Biochemist: The target is KdsC, a 3-deoxy-D-manno-octulosonate 8-phosphate phosphatase from Saprospirales: MLKHSSFLDITTFIFDVDGVFTDSQVLVMENGDLLRSMNTRDGQAVKMALHAGYNIVIITKGLSEGVRKRFENLGVAHIYDKVDKKASAFEHFVRLKNISKKEVLYLGDDIPDLEIYPLSGISACPADGSFDNLNQADYICRLKGGMGCVREVIEKVMRIQGKWNF

The starting binder is this nanobody, numbered sequentially along its chain: QVQLVESGGGSVQAGGSLRLSCAASGYWSDISTIAWFRQAPGKGDERVAVIVLTISRTNYADSVKGRFTISQDNAKNTVYLQMNSLKPEDTALYYCASNDFRSLSGNPYNWGQGTQVTVSS

Where do they meet?

Structural biologist: The nanobody's CDR1 and CDR2, with framework Arg47, cover the target's loops and short helix from Ala127 to Arg142. CDR3 reaches that stretch too, along with the target's N-terminal segment and the helix bearing Lys156 and Ile160. All structures and outcomes here are computed, with no experiment behind them. Each candidate is compared with its parent, the best design so far.

Biochemist: What does Thr54 to Ser do in CDR2?

Structural biologist: Thr54 only grazes the target's Ala127 and Arg142. Predicted binding is essentially unchanged, and the parent stays. Serine makes the same glancing contacts, so the missing methyl seems to matter little here.

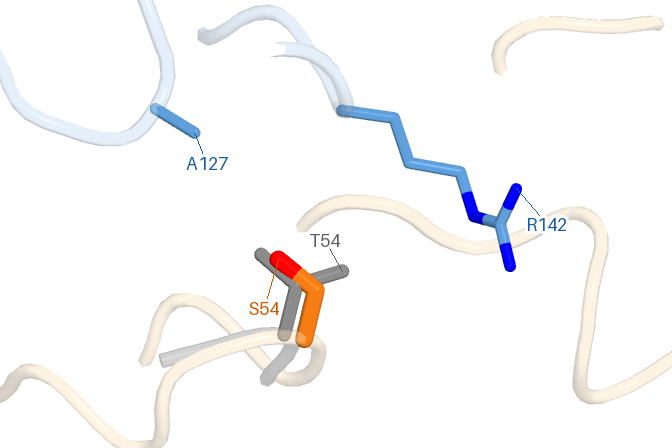
Thr54 to Ser beside Ala127 and Arg142, with the old side chain gray, the new one orange and target residues blue. These views use one predicted model apiece and draw its polar contacts as dashes; some don't hold up in repeat predictions, and the text doesn't count them.

Biochemist: And Pro108 to Leu, in CDR3?

Structural biologist: Pro108 rests against the target's His4, Phe7 and Ile122. The modelled interface is about as good as before, so the substitution is not kept. Leucine holds on to Phe7 and trades the others for the target's Asp138. Another nonpolar side chain can apparently fill this spot.

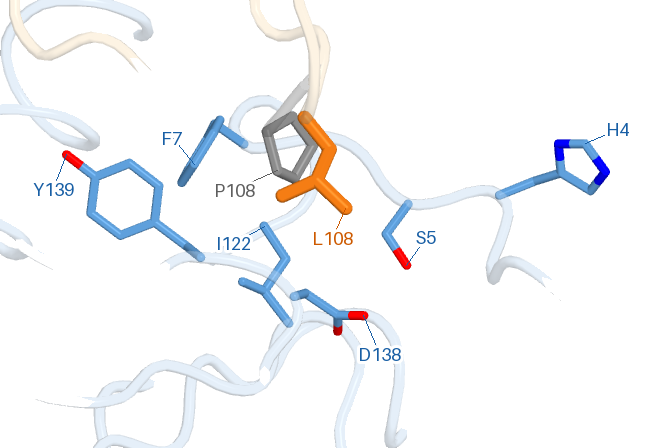
Pro108 to Leu, with the target's His4, Phe7, Ile122 and Asp138.

Biochemist: What about Asp100 to Gln together with Asn107 to Ser?

Structural biologist: Asp100 hydrogen-bonds through its backbone to the target's Lys156, while Asn107 brushes the target's His4 and Phe7. Predicted binding holds level, and neither is adopted. Glutamine keeps the backbone bond and serine stays peripheral, suggesting that neither side chain does much at the interface.

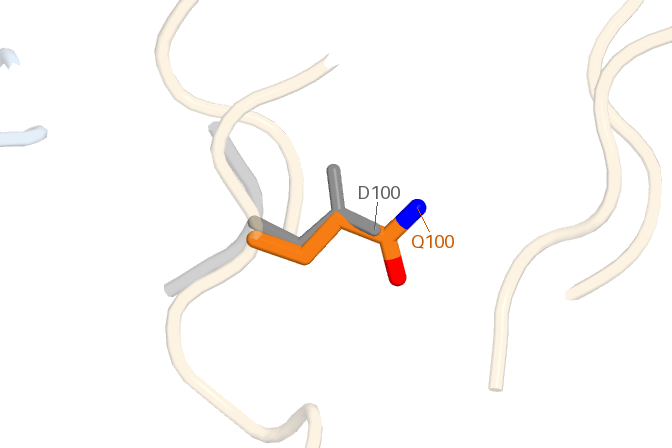
Asp100 to Gln, with no target residue near enough to draw.

Biochemist: Suppose we change Pro108 to Ser.

Structural biologist: That replaces the ring lying on the target's His4, Phe7 and Ile122. This candidate is predicted to bind much worse. Serine hardly reaches the target's Phe7 or Asp138, and the binder's Arg47 and Asn99 lose some hydrogen bonding. Since leucine is tolerated, the likely problem is lost nonpolar bulk more than lost rigidity.

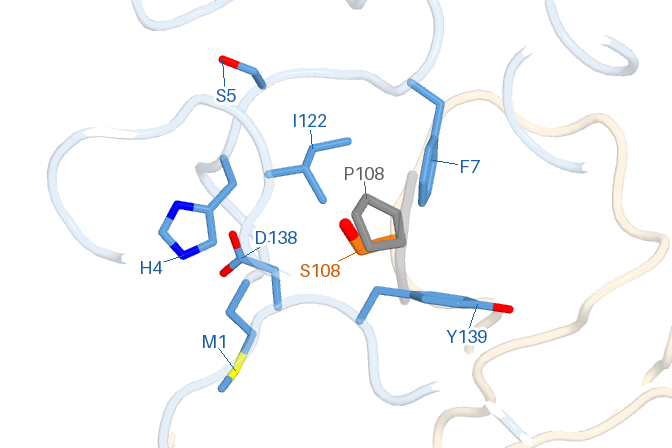
Pro108 to Ser, with target residues including His4, Phe7, Ile122 and Asp138.

Biochemist: How about Ser29 to Asp in CDR1, with Phe101 to Val in CDR3?

Structural biologist: Ser29's backbone bonds to the target's Arg142. Phe101 packs against the target's Arg142 and Glu152, and its backbone bonds to Lys156. The modelled interface improves, and this becomes the parent. Those contacts all persist, and the binder's Ile31 adds a backbone bond to Arg142. Aspartate may complement the arginine's charge and valine may fit more easily, but this pair cannot apportion the credit.

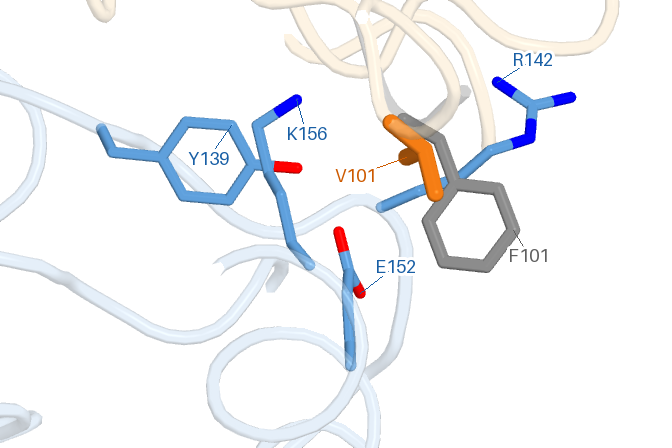
Phe101 to Val, with the target's Tyr139, Arg142, Glu152 and Lys156.

Biochemist: And Thr54 to Ser on this parent?

Structural biologist: Here Thr54 packs against the target's Arg142. Predicted binding is stronger, so Ser54 is carried forward. Serine keeps that contact, and the binder's Ile55 now meets the target's Ala127. Perhaps the smaller residue lets CDR2 settle closer. Its earlier neutrality suggests that the effect depends on the surrounding sequence.

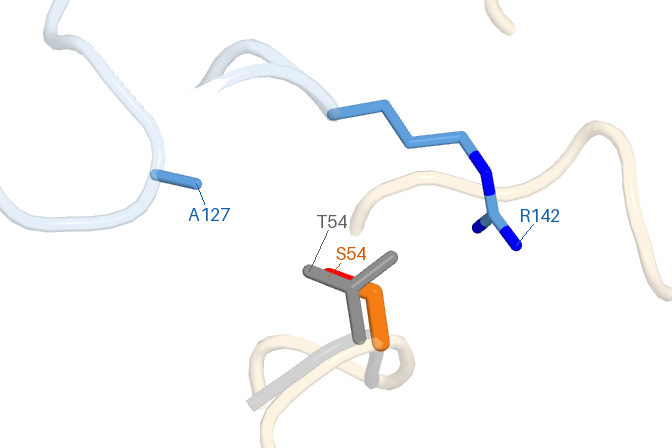
Thr54 to Ser in the updated parent, beside the target's Ala127 and Arg142.

Biochemist: What happens with Gly106 to Asn in CDR3?

Structural biologist: Gly106 uses its backbone to hydrogen-bond with the target's Ser6 and the backbone of Phe7. The modelled interface deteriorates sharply, and glycine stays. Asparagine keeps the Phe7 bond and touches the target's Leu8, but loses Ser6. A side chain probably disturbs the close approach of the two backbones.

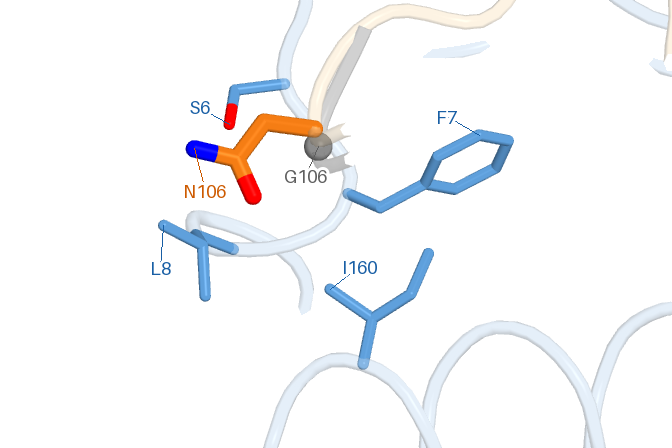
Gly106 to Asn, with the target's Ser6, Phe7, Leu8 and Ile160.

Biochemist: And Leu104 to Val combined with Gly106 to Tyr?

Structural biologist: Leu104 lies against the target's Arg159 and Ile160, and Gly106 bonds to its Ser6 and Phe7. Predicted binding is far weaker, so both are dropped. The shorter valine finds no stable contact. Tyrosine reaches the target's Leu8 and Ile160 and keeps the Phe7 bond, but gives up Ser6. Either substitution could be responsible.

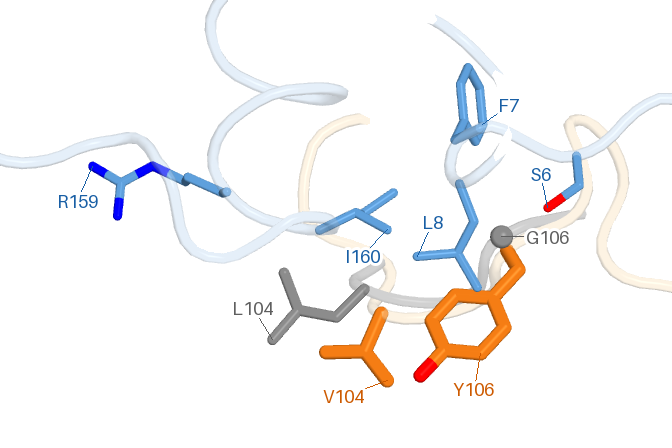
Leu104 to Val and Gly106 to Tyr, with the target's Ser6, Phe7, Leu8, Arg159 and Ile160.

Biochemist: Between those positions, what does Ser105 to Arg do?

Structural biologist: Ser105 only skims the target's Phe7 and Ile160. The candidate is predicted to bind much worse and is set aside. Arginine makes just as little contact, but the binder's Gly106 loses its bond to the target's Ser6, and Pro108 leaves the target's His4. The harm may be indirect, through the loop's shape.

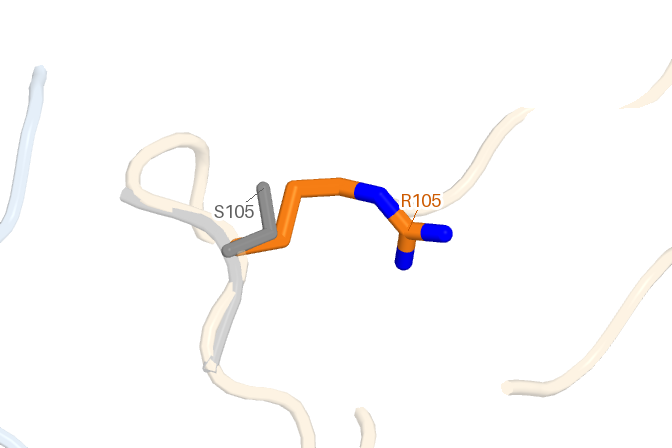
Ser105 to Arg, with no target residue close enough to show.

Biochemist: How does Gly106 to His fare?

Structural biologist: The parent's glycine bonds to the target's Ser6 and Phe7. With histidine, predicted binding is again far weaker. The Phe7 bond survives and the ring meets the target's Leu8, but the Ser6 bond goes. Added packing does not seem to repay that disturbance.

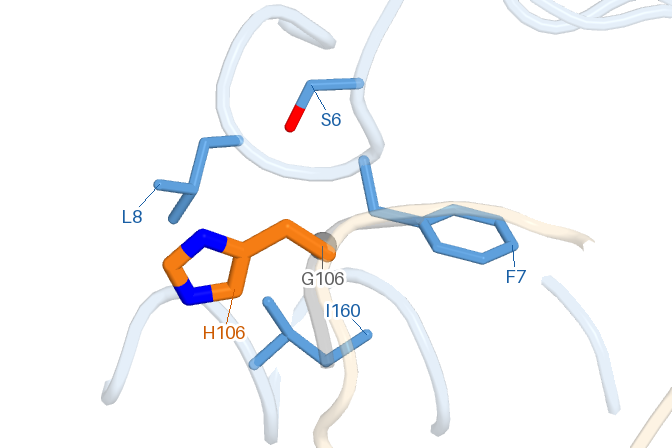
Gly106 to His, with the target's Ser6, Phe7, Leu8 and Ile160.

Biochemist: What if we reverse an earlier substitution, with Val101 to Phe?

Structural biologist: Val101 sits against the target's Arg142 and Glu152, with a backbone bond to Lys156. The modelled interface deteriorates markedly, so valine stays. Phenylalanine keeps the packing but loses the Lys156 bond, and the binder's Ile31 lets go of Arg142. With Asp29 still present, this shows that valine itself matters in this parent, probably because the ring crowds the site.

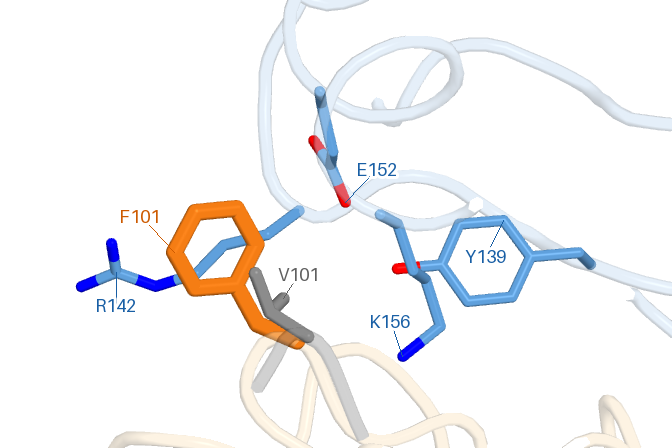
Val101 to Phe, with the target's Tyr139, Arg142, Glu152 and Lys156.

Biochemist: Over in CDR2, what about Asn59 to Ile?

Structural biologist: Asn59 touches the target's Phe131 and hydrogen-bonds to its backbone. This candidate is predicted to bind worse and is not kept. Isoleucine packs against the target's Phe131, Leu134 and Asn135 but cannot make that bond, and the binder's Arg57 loses its bond to the target's Ala127. A polar anchor seems worth more here than extra nonpolar contact.

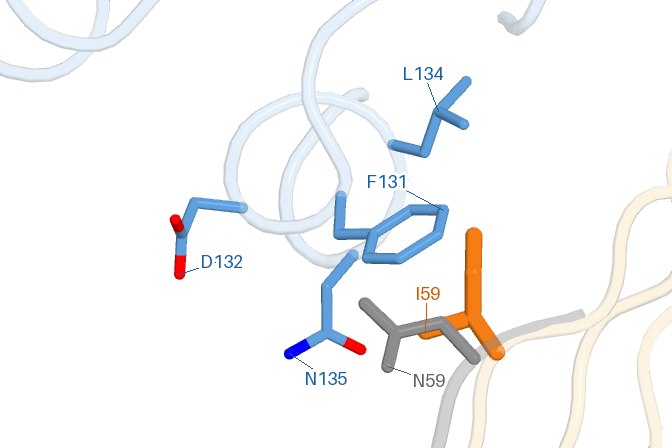
Asn59 to Ile, with the target's Phe131, Asp132, Leu134 and Asn135.

Biochemist: And Gly106 to Val?

Structural biologist: This again alters the residue bonded to the target's Ser6 and Phe7. Predicted binding is much weaker. Like the other replacements, valine keeps Phe7, gains the target's Leu8 and loses Ser6. Such different side chains behaving alike suggests a need for glycine's small size or backbone freedom.

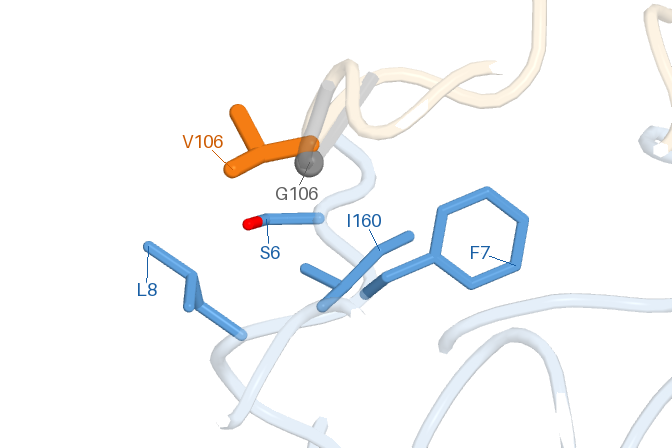
Gly106 to Val, with the target's Ser6, Phe7, Leu8 and Ile160.

Biochemist: What does Asn99 to Phe do in CDR3?

Structural biologist: Asn99 hydrogen-bonds to the backbone of the target's Asp138 and Ile140 and packs against Tyr139. The candidate is predicted to bind far worse and is rejected. No reliable pose emerges, so its contacts are unknown. Presumably a bulky ring cannot replace a small amide paired with the target's main chain.

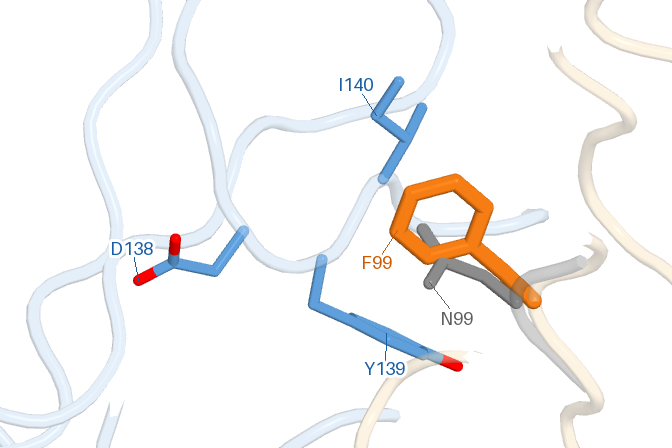
Asn99 to Phe, with the target's Asp138, Tyr139 and Ile140.

Biochemist: And Ser32 to Lys, in CDR1?

Structural biologist: Ser32 bonds to the backbone of the target's Ile140 and nestles against Cys141 and Arg142. Predicted binding is drastically weaker, and serine stays. The placement of this candidate is also uncertain, so any reason is tentative. Lysine may be too long, and it would bring positive charge close to Arg142.

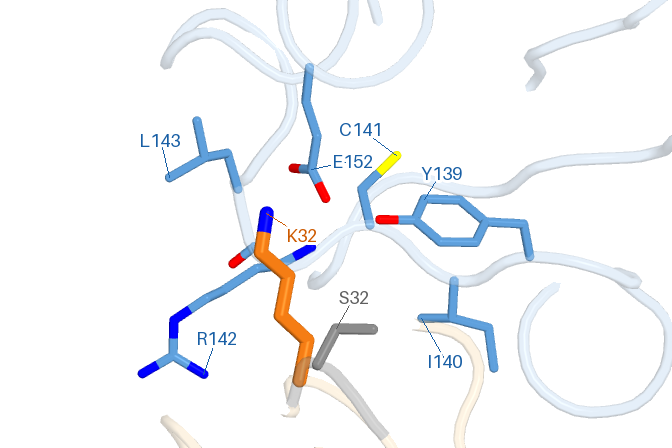
Ser32 to Lys laid onto the parent's pose, with target residues including Ile140, Cys141 and Arg142.

Biochemist: How about Arg57 to Leu in CDR2?

Structural biologist: Arg57 bonds to the backbone of the target's Ala127 and Gly129 while lying along Asp128 and Phe131. The modelled interface deteriorates severely, so arginine remains. Leucine touches the target's Phe131 and Leu134 but has no side-chain donors. This loop's exposed carbonyls probably need them, echoing Asn59.

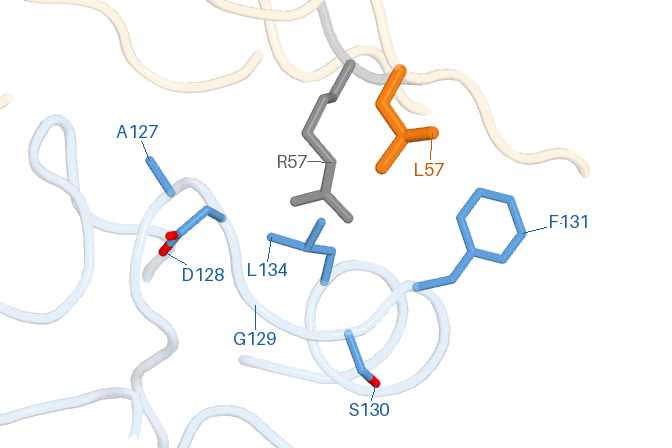
Arg57 to Leu, with the target's Ala127 through Phe131, and Leu134.

Biochemist: What about Val101 to Leu?

Structural biologist: Valine contacts the target's Arg142 and Glu152, and its backbone bonds to Lys156. Predicted binding is weaker, though less so than with phenylalanine, and the parent stands. Leucine preserves those contacts, yet the binder's Ile31 again loses its bond to Arg142. The trend suggests that extra bulk here unsettles neighboring contacts.

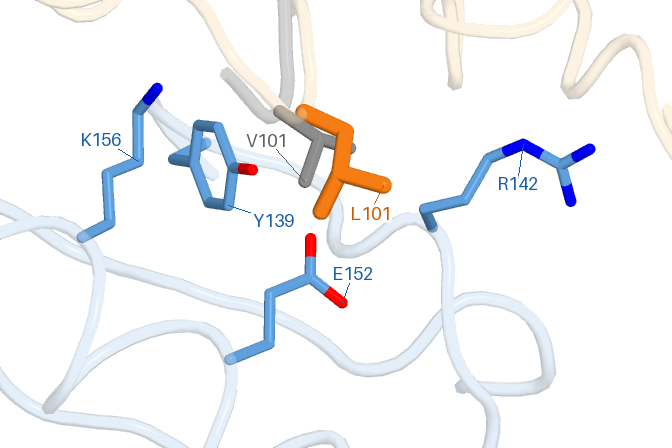
Val101 to Leu, with the target's Tyr139, Arg142, Glu152 and Lys156.

Biochemist: And Tyr109 to Trp, in CDR3?

Structural biologist: Tyr109 packs against the target's Leu2, His4 and Asp138, and bonds to the Asp138 backbone. This candidate is predicted to bind better and becomes the parent. Tryptophan keeps both interactions with Asp138 but leaves Leu2 and His4, while the binder's Arg47 gains contact with the target's Gln136. The indole may sit better against Asp138, though the contacts do not fully explain the gain.

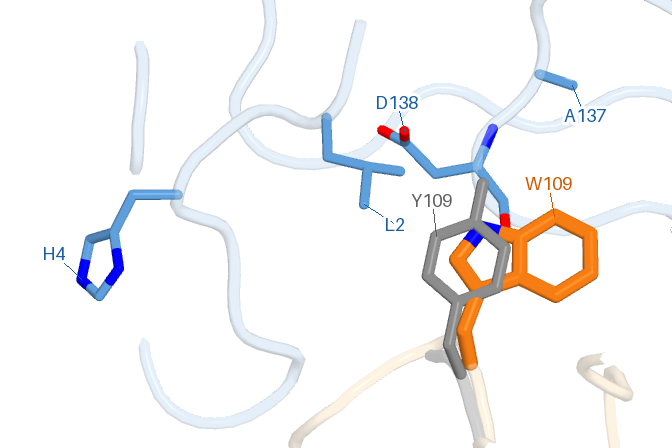
Tyr109 to Trp, with the target's Leu2, His4, Ala137 and Asp138.

Biochemist: Which design comes out best overall?

Structural biologist: The one carrying Ser29 to Asp, Thr54 to Ser, Phe101 to Val and Tyr109 to Trp. It is predicted to bind far better than the starting nanobody, with a confidently modelled interface. Its sequence is: QVQLVESGGGSVQAGGSLRLSCAASGYWDDISTIAWFRQAPGKGDERVAVIVLSISRTNYADSVKGRFTISQDNAKNTVYLQMNSLKPEDTALYYCASNDVRSLSGNPWNWGQGTQVTVSS

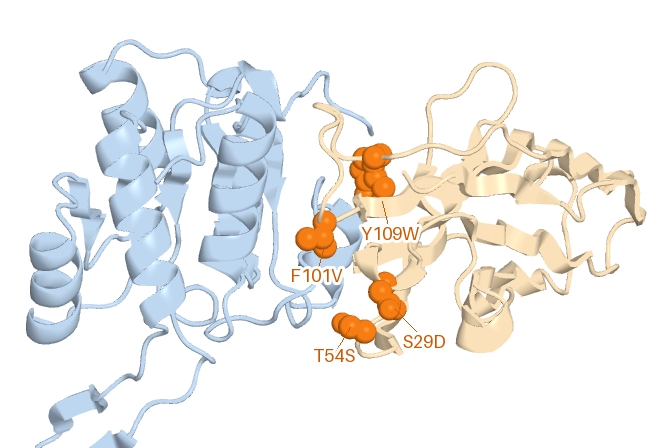
The final complex, with the target pale blue, the binder pale orange and side chains that differ from the start as orange spheres.

Biochemist: So what does this target want from a binder?

Structural biologist: The predictions favor polar side chains that hydrogen-bond to its exposed backbone between Ala127 and Ile140. The binder's Ser32, Arg57, Asn59 and Asn99 do this, as does Arg47, which is never varied.

In CDR3 they favor compact Val101 beside the target's Arg142 and Glu152, glycine at 106 against its Ser6 and Phe7, and nonpolar proline or leucine at 108 on Phe7. Trp109 suits the target's Asp138. Leu104 covers the target's Arg159 and Ile160, though its contribution is not isolated, and neither is that of Asp29. Ser54 helps only in the later background.

On the binder, the predictions argue against swapping backbone-binding polar groups for hydrophobic ones, enlarging position 101, placing serine at 108, putting long basic residues at 32 or 105, and adding a side chain at 106.